Designing a helical minibinder for a Streptomyces ArsC/Spx/MgsR family protein

The target was an ArsC/Spx/MgsR family protein from Streptomyces, possibly a single domain of it. Its binding site combined a basic patch, rich in arginine, with a loop and helix offering exposed backbone and small nonpolar side chains.

Target sequence: MEIWINPACSKCRSALSLLDAEAAQYTVRHYLEEPPTVAERDAVLRRLALEPWDLTRLGEPVAAELGLATWPREAADRTRWIETPAAHPALIQRPVITADDGTAVLGRSPESVRSVLPRHRDTSSAAAEQ

The starting design, an 88-residue minibinder: GFELYAPYDDSLDDMQDRLERFAREHGFDPGDVFRAFHEVMARVNRRFLRALRRLEDADDERRLRRLLRRYQRRQNRGFRRFVRRFLQ

Predicted structure:
């Protein structure tokens, strides 16, 4: 399982705390220092079943500079929404959690973080007294 | 590094989340909300991005944190101004 982390984000810290409490094994991607490629973003969006504008933080000052809030959000615009923001990793909504089976979630609530855990196996629960 | 690029939010709602919640609670299109907020913040955002680029070149962590805290205060004031104007 991989998780995309901004350490300054409280929701990222909460997701990590929950994963640690469940004894989950994961790797951290510091996406601000190692930005996801266009291909990685496209793959994650497909697994999330989200459109690129759903993964884009429009409240960021760089979103305002680029005028992203004015962009059309039609199927024909999907490529532009992936490629242009790829140069600006601050625009990525986080944390993104990708499980080994290829499912992905935006880990912005305890419910979404738990949904990526292997609920049918007690390997992680045996360590944590569940 | 870029860990502190996004606005600091240790104890307060992220501005992204605040704008999304505002749109949802009032039944507005989120795109319209972000556009209106960006208009209110236009000068503040331009000045912040210019200052941020200078500090990233200088590798000055303390000045970066001070810049981010100042921006957060201006962002909070801008949000209150935006709400007032958007609900007129």
């Amino acid at each position: 399982m991989e998780i995309w982390i901004n350490p300054a984000c409280s929701k990222c810290r909460s997701a990590l705390s929950l994963l640690d409490a469940e004894a989950a094994q994961y790797t951290v991607r510091h996406y601000l220092e190692e930005p996801p490629t266009v291909a990685e973003r496209d793959a994650v969006l497909r697994r999330l079943a989200l459109e690129p504008w759903d993964l884009t933080r429009l409240g960021e000052p760089v979103a305002a500079e680029l005028g992203l809030a004015t962009w059309p959000r039609e199927a024909a615009d999907r490529t532009r929404w992936i490629e242009t923001p790829a140069a600006h990793p601050a625009l990525i909504q986080r944390p993104v959690i990708t499980a080994d089976d290829g499912t992905a979630v935006l880990g912005r609530s305890p419910e979404s973080v738990r949904s990526v855990l292997p609920r049918h196996r007690d390997t992680s629960s045996a360590a944590a007294e569940q | 590094g870029f860990e502190l690029y996004a606005p600091y939010d240790d104890s307060l709602d992220d501005m992204q989340d605040r704008l999304e919640r505002f749109a949802r609670e009032h039944g507005f299109d989120p795109g319209d909300v972000f556009r209106a907020f960006h208009e209110v913040m236009a000068r503040v955002n331009r000045r912040f991005l210019r200052a941020l680029r200078r500090l990233e070149d200088a590798d000055d962590e303390r000045r970066l944190r001070r810049l981010l805290r100042r921006y957060q205060r201006r962002q909070n004031r801008g949000f209150r101004r935006f709400v007032r104007r958007f609900l007129q």

All structures and outcomes here were computed rather than measured, so they remain unverified predictions. Each round made substitutions in the binder and compared the result with the baseline, the best design up to then.

Round 1 combined E3Q and D10H in the first helix with F34V in the second. E3 had grazed target L32, D10 had formed a salt bridge with target R13, and F34 had rested on target L58 and G59. The predicted effect on binding was strongly unfavorable. The model could not place the variant reliably. Lost charge pairing and reduced nonpolar contact were both plausible causes.

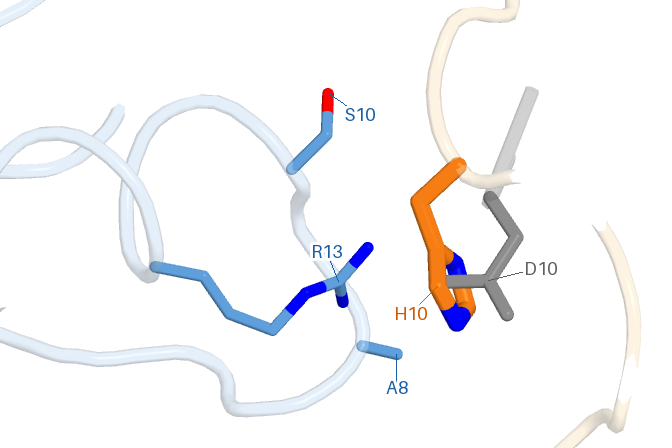
D10H laid onto the earlier design's pose near target A8, S10 and R13, with the old side chain gray, the new one orange and target residues blue. Only one of the repeated predictions is pictured each time, with dashes for its possible hydrogen bonds; the text counts only contacts that most of the models share.

Round 2 tried H38V alone. H38, in the second helix, had hydrogen-bonded to the backbone of target L58 and leaned against target A63 and A64. Next to the baseline, the variant was predicted to bind worse. Its position was uncertain, perhaps because valine's short, nonpolar side chain could not supply that hydrogen bond.

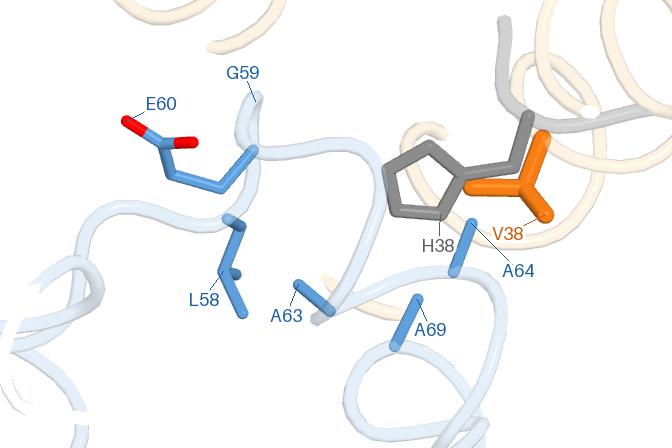
H38V near target L58, A63 and A64.

Round 3 made Q16P, R35N and N45M. Q16, in the first helix, had lain against target R57 and hydrogen-bonded to the backbone of target L58 and G59. In the second helix, R35 had touched target A69 and T70, bonding to the former's backbone, while N45 had met target P61. With these substitutions, the complex was expected to be much less stable. No dependable pose emerged. Proline disrupts helices, making it a suspect, though it was not tested alone.

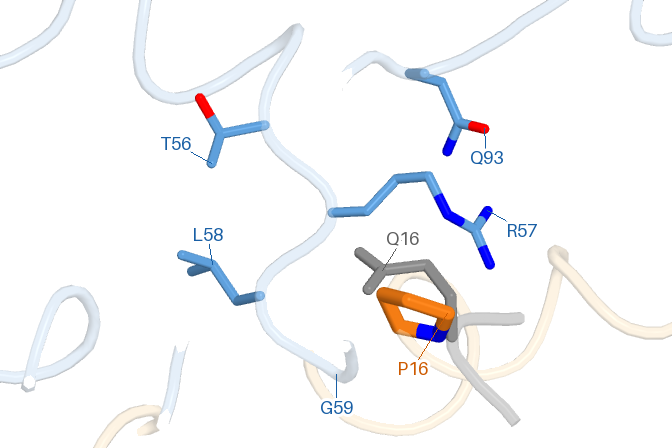
Q16P near target R57, L58 and G59.

Round 4 introduced D17Y, R35Y and N45W. D17, in the first helix, had paired with target K11 and R108, while R35 and N45 had met the target's A69 region and P61. Against the baseline, predicted binding came out weaker. The variant had no clear placement, and the bulky rings may have been hard to accommodate together.

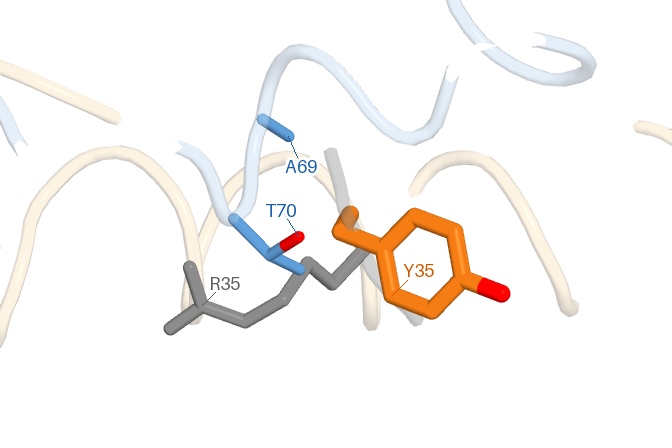
R35Y beside target A69 and T70.

Round 5 combined Q16G, H38D and L49R. Q16 and H38 had both bonded to the backbone of target L58, and L49, in the second helix, had covered target P61 and E65. The predicted interaction suffered badly. The pose became uncertain, possibly because backbone bonds and a nonpolar contact were given up at once.

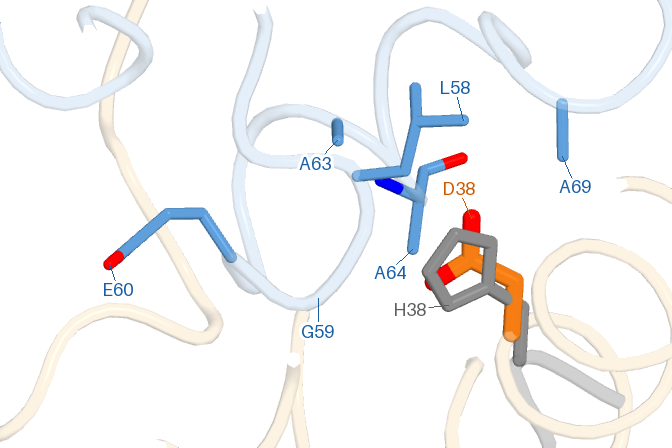
H38D laid onto the earlier design's pose near target L58, A63 and A64.

Round 6 made only D17E, lengthening the acid that had paired with target K11 and R108. The model said this greatly strengthened the interface, and the variant became the baseline. E17 kept only the R108 bridge, while binder D9 gained contact with target A8 and C9. Glutamate suits helices better than aspartate does, so the first helix may have been better formed or seated.

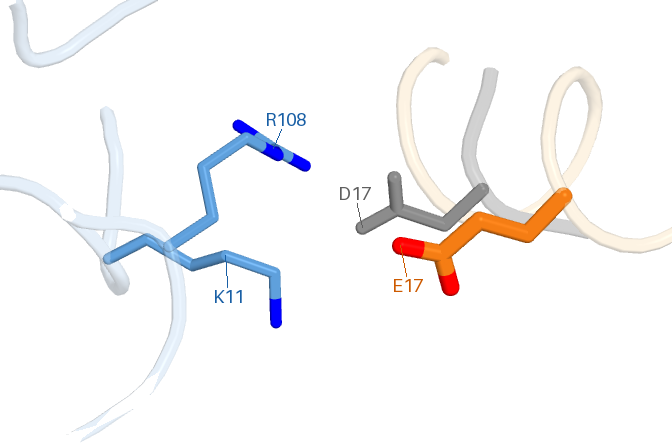
D17E with target K11 and R108.

Round 7 tried E17D, R35Y and F48N. E17 had bridged to target R108, R35 had met target A69 and T70, and F48, in the second helix, had rested on target P61. The computed effect on binding was very unfavorable. No reliable pose was found. Undoing the previous substitution probably contributed, and losing a ring against the proline may have too.

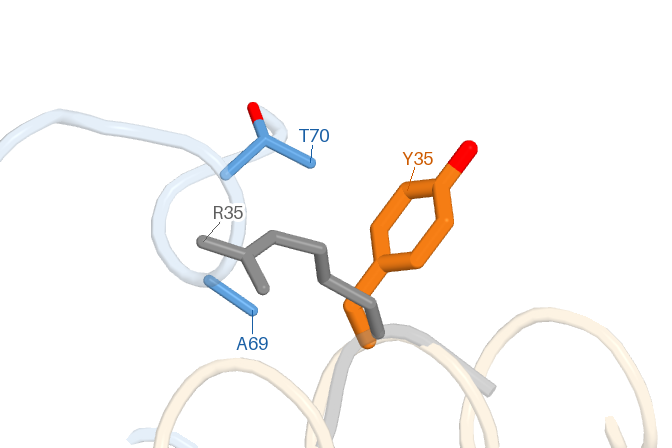
R35Y near target A69 and T70.

Round 8 combined E17D with H26N and H38N. E17 had paired with target R108, H26 in the first helix had made no lasting contact, and H38 had engaged target L58 and A64. This variant was predicted to bind far worse than the baseline. N38 preserved histidine's contacts and D17 regained target K11, but binder A6 and D9 left target A8, and D9 also left target C9. That pointed to the returning aspartate, without isolating it.

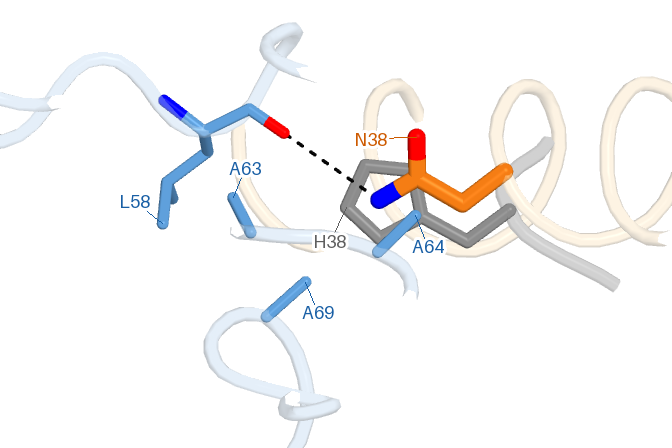
H38N with target L58, A63 and A64.

Round 9 tested R53A, at a second-helix position with no persistent target contact. The modelled complex was about as stable as before, and the baseline stayed. Alanine made no contact either. Binder R35 lost its bond to the backbone of target A69, suggesting that this bond mattered little.

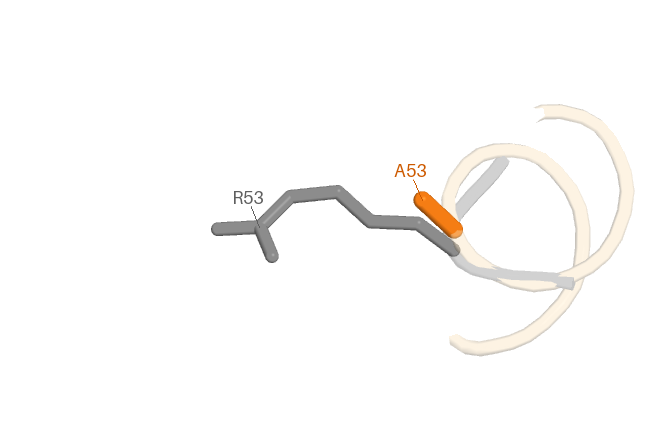
R53A, with no target residue close enough to be drawn.

Round 10 made D13S in the first helix, where D13 had formed salt bridges with target R57, R94 and R108. Compared with the baseline, predicted binding was much weaker. S13 managed only a backbone hydrogen bond to target R57, and contacts near the binder's N-terminus rearranged. A neutral serine apparently could not replace a negative charge among clustered arginines.

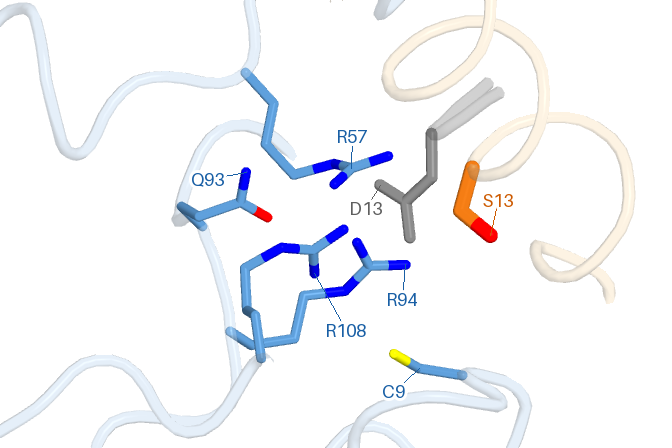
D13S with target R57, R94 and R108.

Round 11 brought F2L, D10N and Q16F into the first helix. In the baseline, F2 had lain on target P7 and A8, D10 had hydrogen-bonded to target S10, and Q16 had engaged target R57 through G59. The modelled interaction suffered heavily. The binder could not be placed with confidence. Phenylalanine's inability to make glutamine's hydrogen bonds was one possible cause.

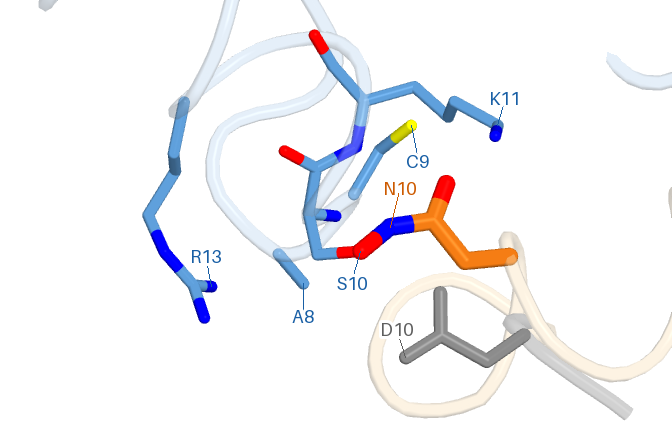
D10N near target S10, K11 and R13.

Round 12 made A6F, F34V and Y71L, one in each helix. The old residues had touched target A8, L58 and P61, respectively. The model indicated a greatly weakened interface and offered no trustworthy pose. Crowding at position 6, or the loss of aromatic surface at the others, could have been responsible.

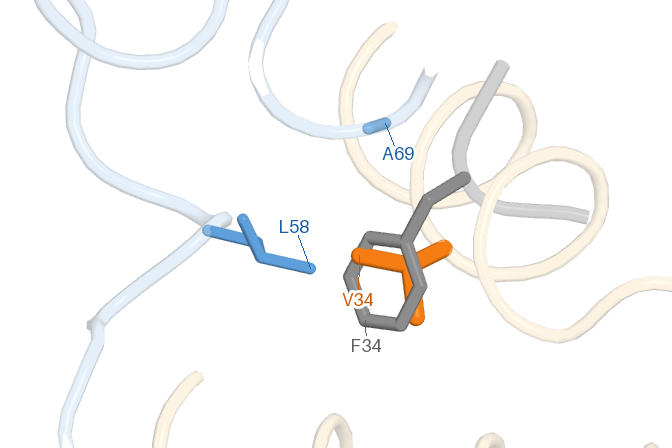
F34V near target L58 and A69.

Round 13 combined F2D, D13E and Q75S. F2 had covered target P7 and A8, D13 had paired with the arginine cluster, and Q75 in the third helix had brushed target G59. The predicted effect on binding was unfavorable. E13 kept the salt bridges, but D2 touched only target P7 and S75 had no lasting partner. Binder D10 and Q16 also lost bonds to the target backbone. The missing ring or the longer acid may have shifted the helix.

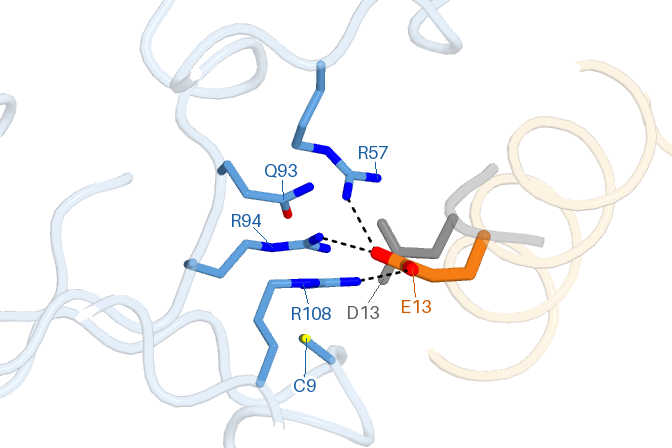
D13E with target R57, R94 and R108.

Round 14 tried E17V, replacing the partner of target R108. The variant was predicted to bind about as well as the baseline, which was retained. V17 had no regular contact, while binder D9 traded target C9 for a backbone hydrogen bond to target R57. The bridge at position 17 thus looked dispensable, and round 6 may have owed more to removing aspartate than to adding glutamate.

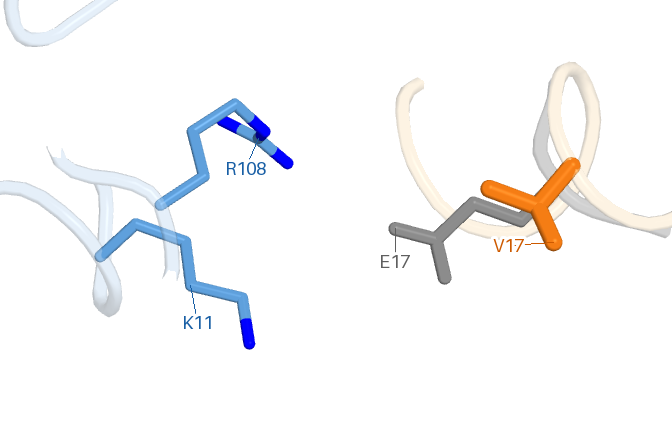
E17V near target K11 and R108.

Round 15 made A6G, D10E and Y71G, whose old residues had met target A8, S10 and P61, respectively. With these in place, the complex was expected to be far less stable. Its arrangement was unresolved. Glycines may have loosened the helices as well as removing contacts.

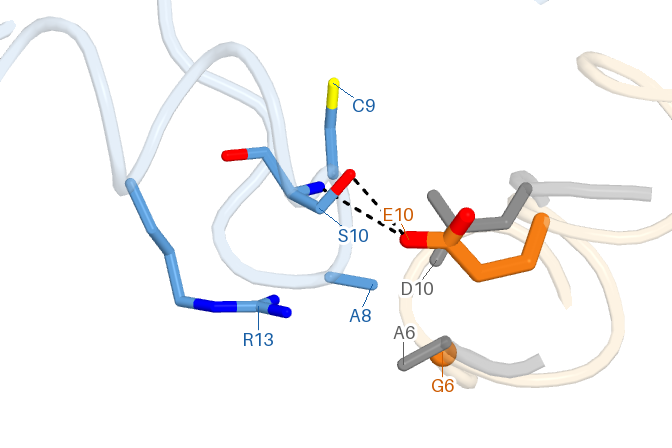
D10E and A6G near target A8, C9, S10 and R13.

Round 16 combined L12K, F34D and E39Q. L12, in the first helix, had rested on target E60 and P61, F34 had met target L58, and E39 in the second helix had no stable partner. Predicted binding was far weaker than the baseline's. No convincing pose remained, plausibly because charges had replaced nonpolar contact residues.

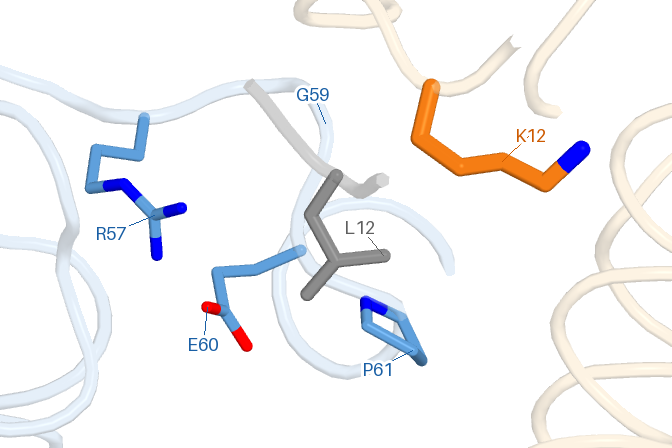
L12K laid onto the earlier design's pose near target E60 and P61.

Round 17 made F2W, S11A and R35A. F2 had lain on target P7 and A8, S11 in the first helix had no consistent contact, and R35 had engaged target A69 and T70. The predicted interaction benefited, and this variant became the baseline. W2 extended its contact to target R13, A11 stayed clear, and A35 only skimmed the old partners. Binder E17 and R53 gained salt bridges to target K11 and E65, respectively, while binder L12 left target E60. The larger ring and helix-favoring alanines may each have helped, but none was tested alone.

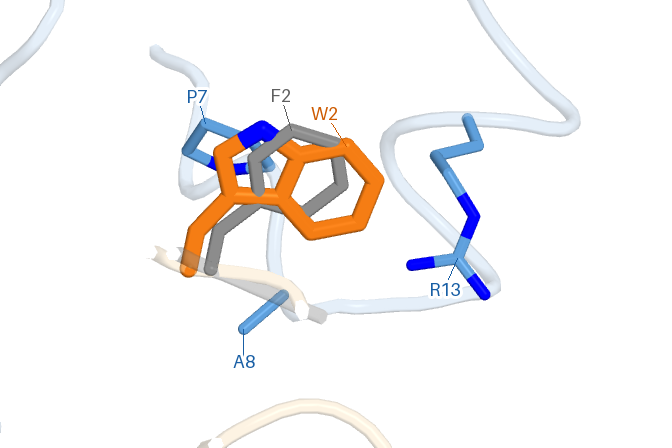
F2W with target P7, A8 and R13.

That design was the best overall. It carried F2W, S11A, D17E and R35A, had a confidently modelled interface, and was predicted to bind far better than the start.

Final sequence: GWELYAPYDDALDDMQERLERFAREHGFDPGDVFAAFHEVMARVNRRFLRALRRLEDADDERRLRRLLRRYQRRQNRGFRRFVRRFLQ

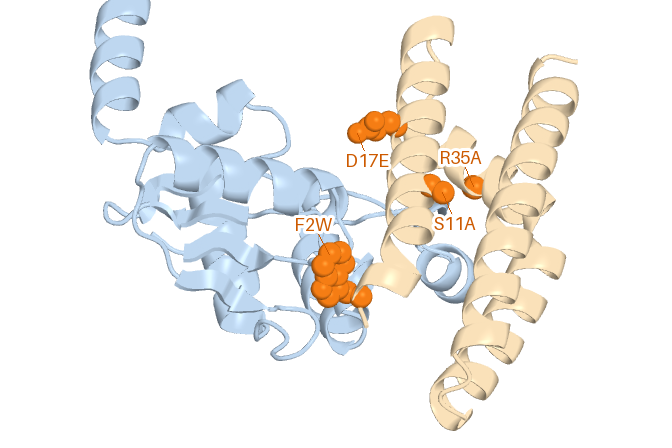
The final complex, with the target pale blue, the binder pale orange and side chains that differ from the start as orange spheres.

The predictions favored an acidic first helix facing the target's arginines. The clearest need was a negative charge at binder position 13, against target R57, R94 and R108, with binder D9 joining in near R57 and R94. At binder position 17, they favored glutamate or valine over aspartate. They also favored a hydrogen-bonding side chain at binder position 38, such as histidine, for the backbone of target L58.

Evidence elsewhere came from combined substitutions and was less certain. It favored a large aromatic at binder position 2 over target P7 and A8, and keeping binder D10 and Q16 for hydrogen bonds and F34 against target L58. Binder L12, N45, F48, L49 and Y71 formed a largely nonpolar cover for target P61, while the arginines at binder positions 35 and 53 appeared replaceable. The predictions argued against neutralizing position 13, putting charges on nonpolar contacts, and placing proline or glycine in the contact helices.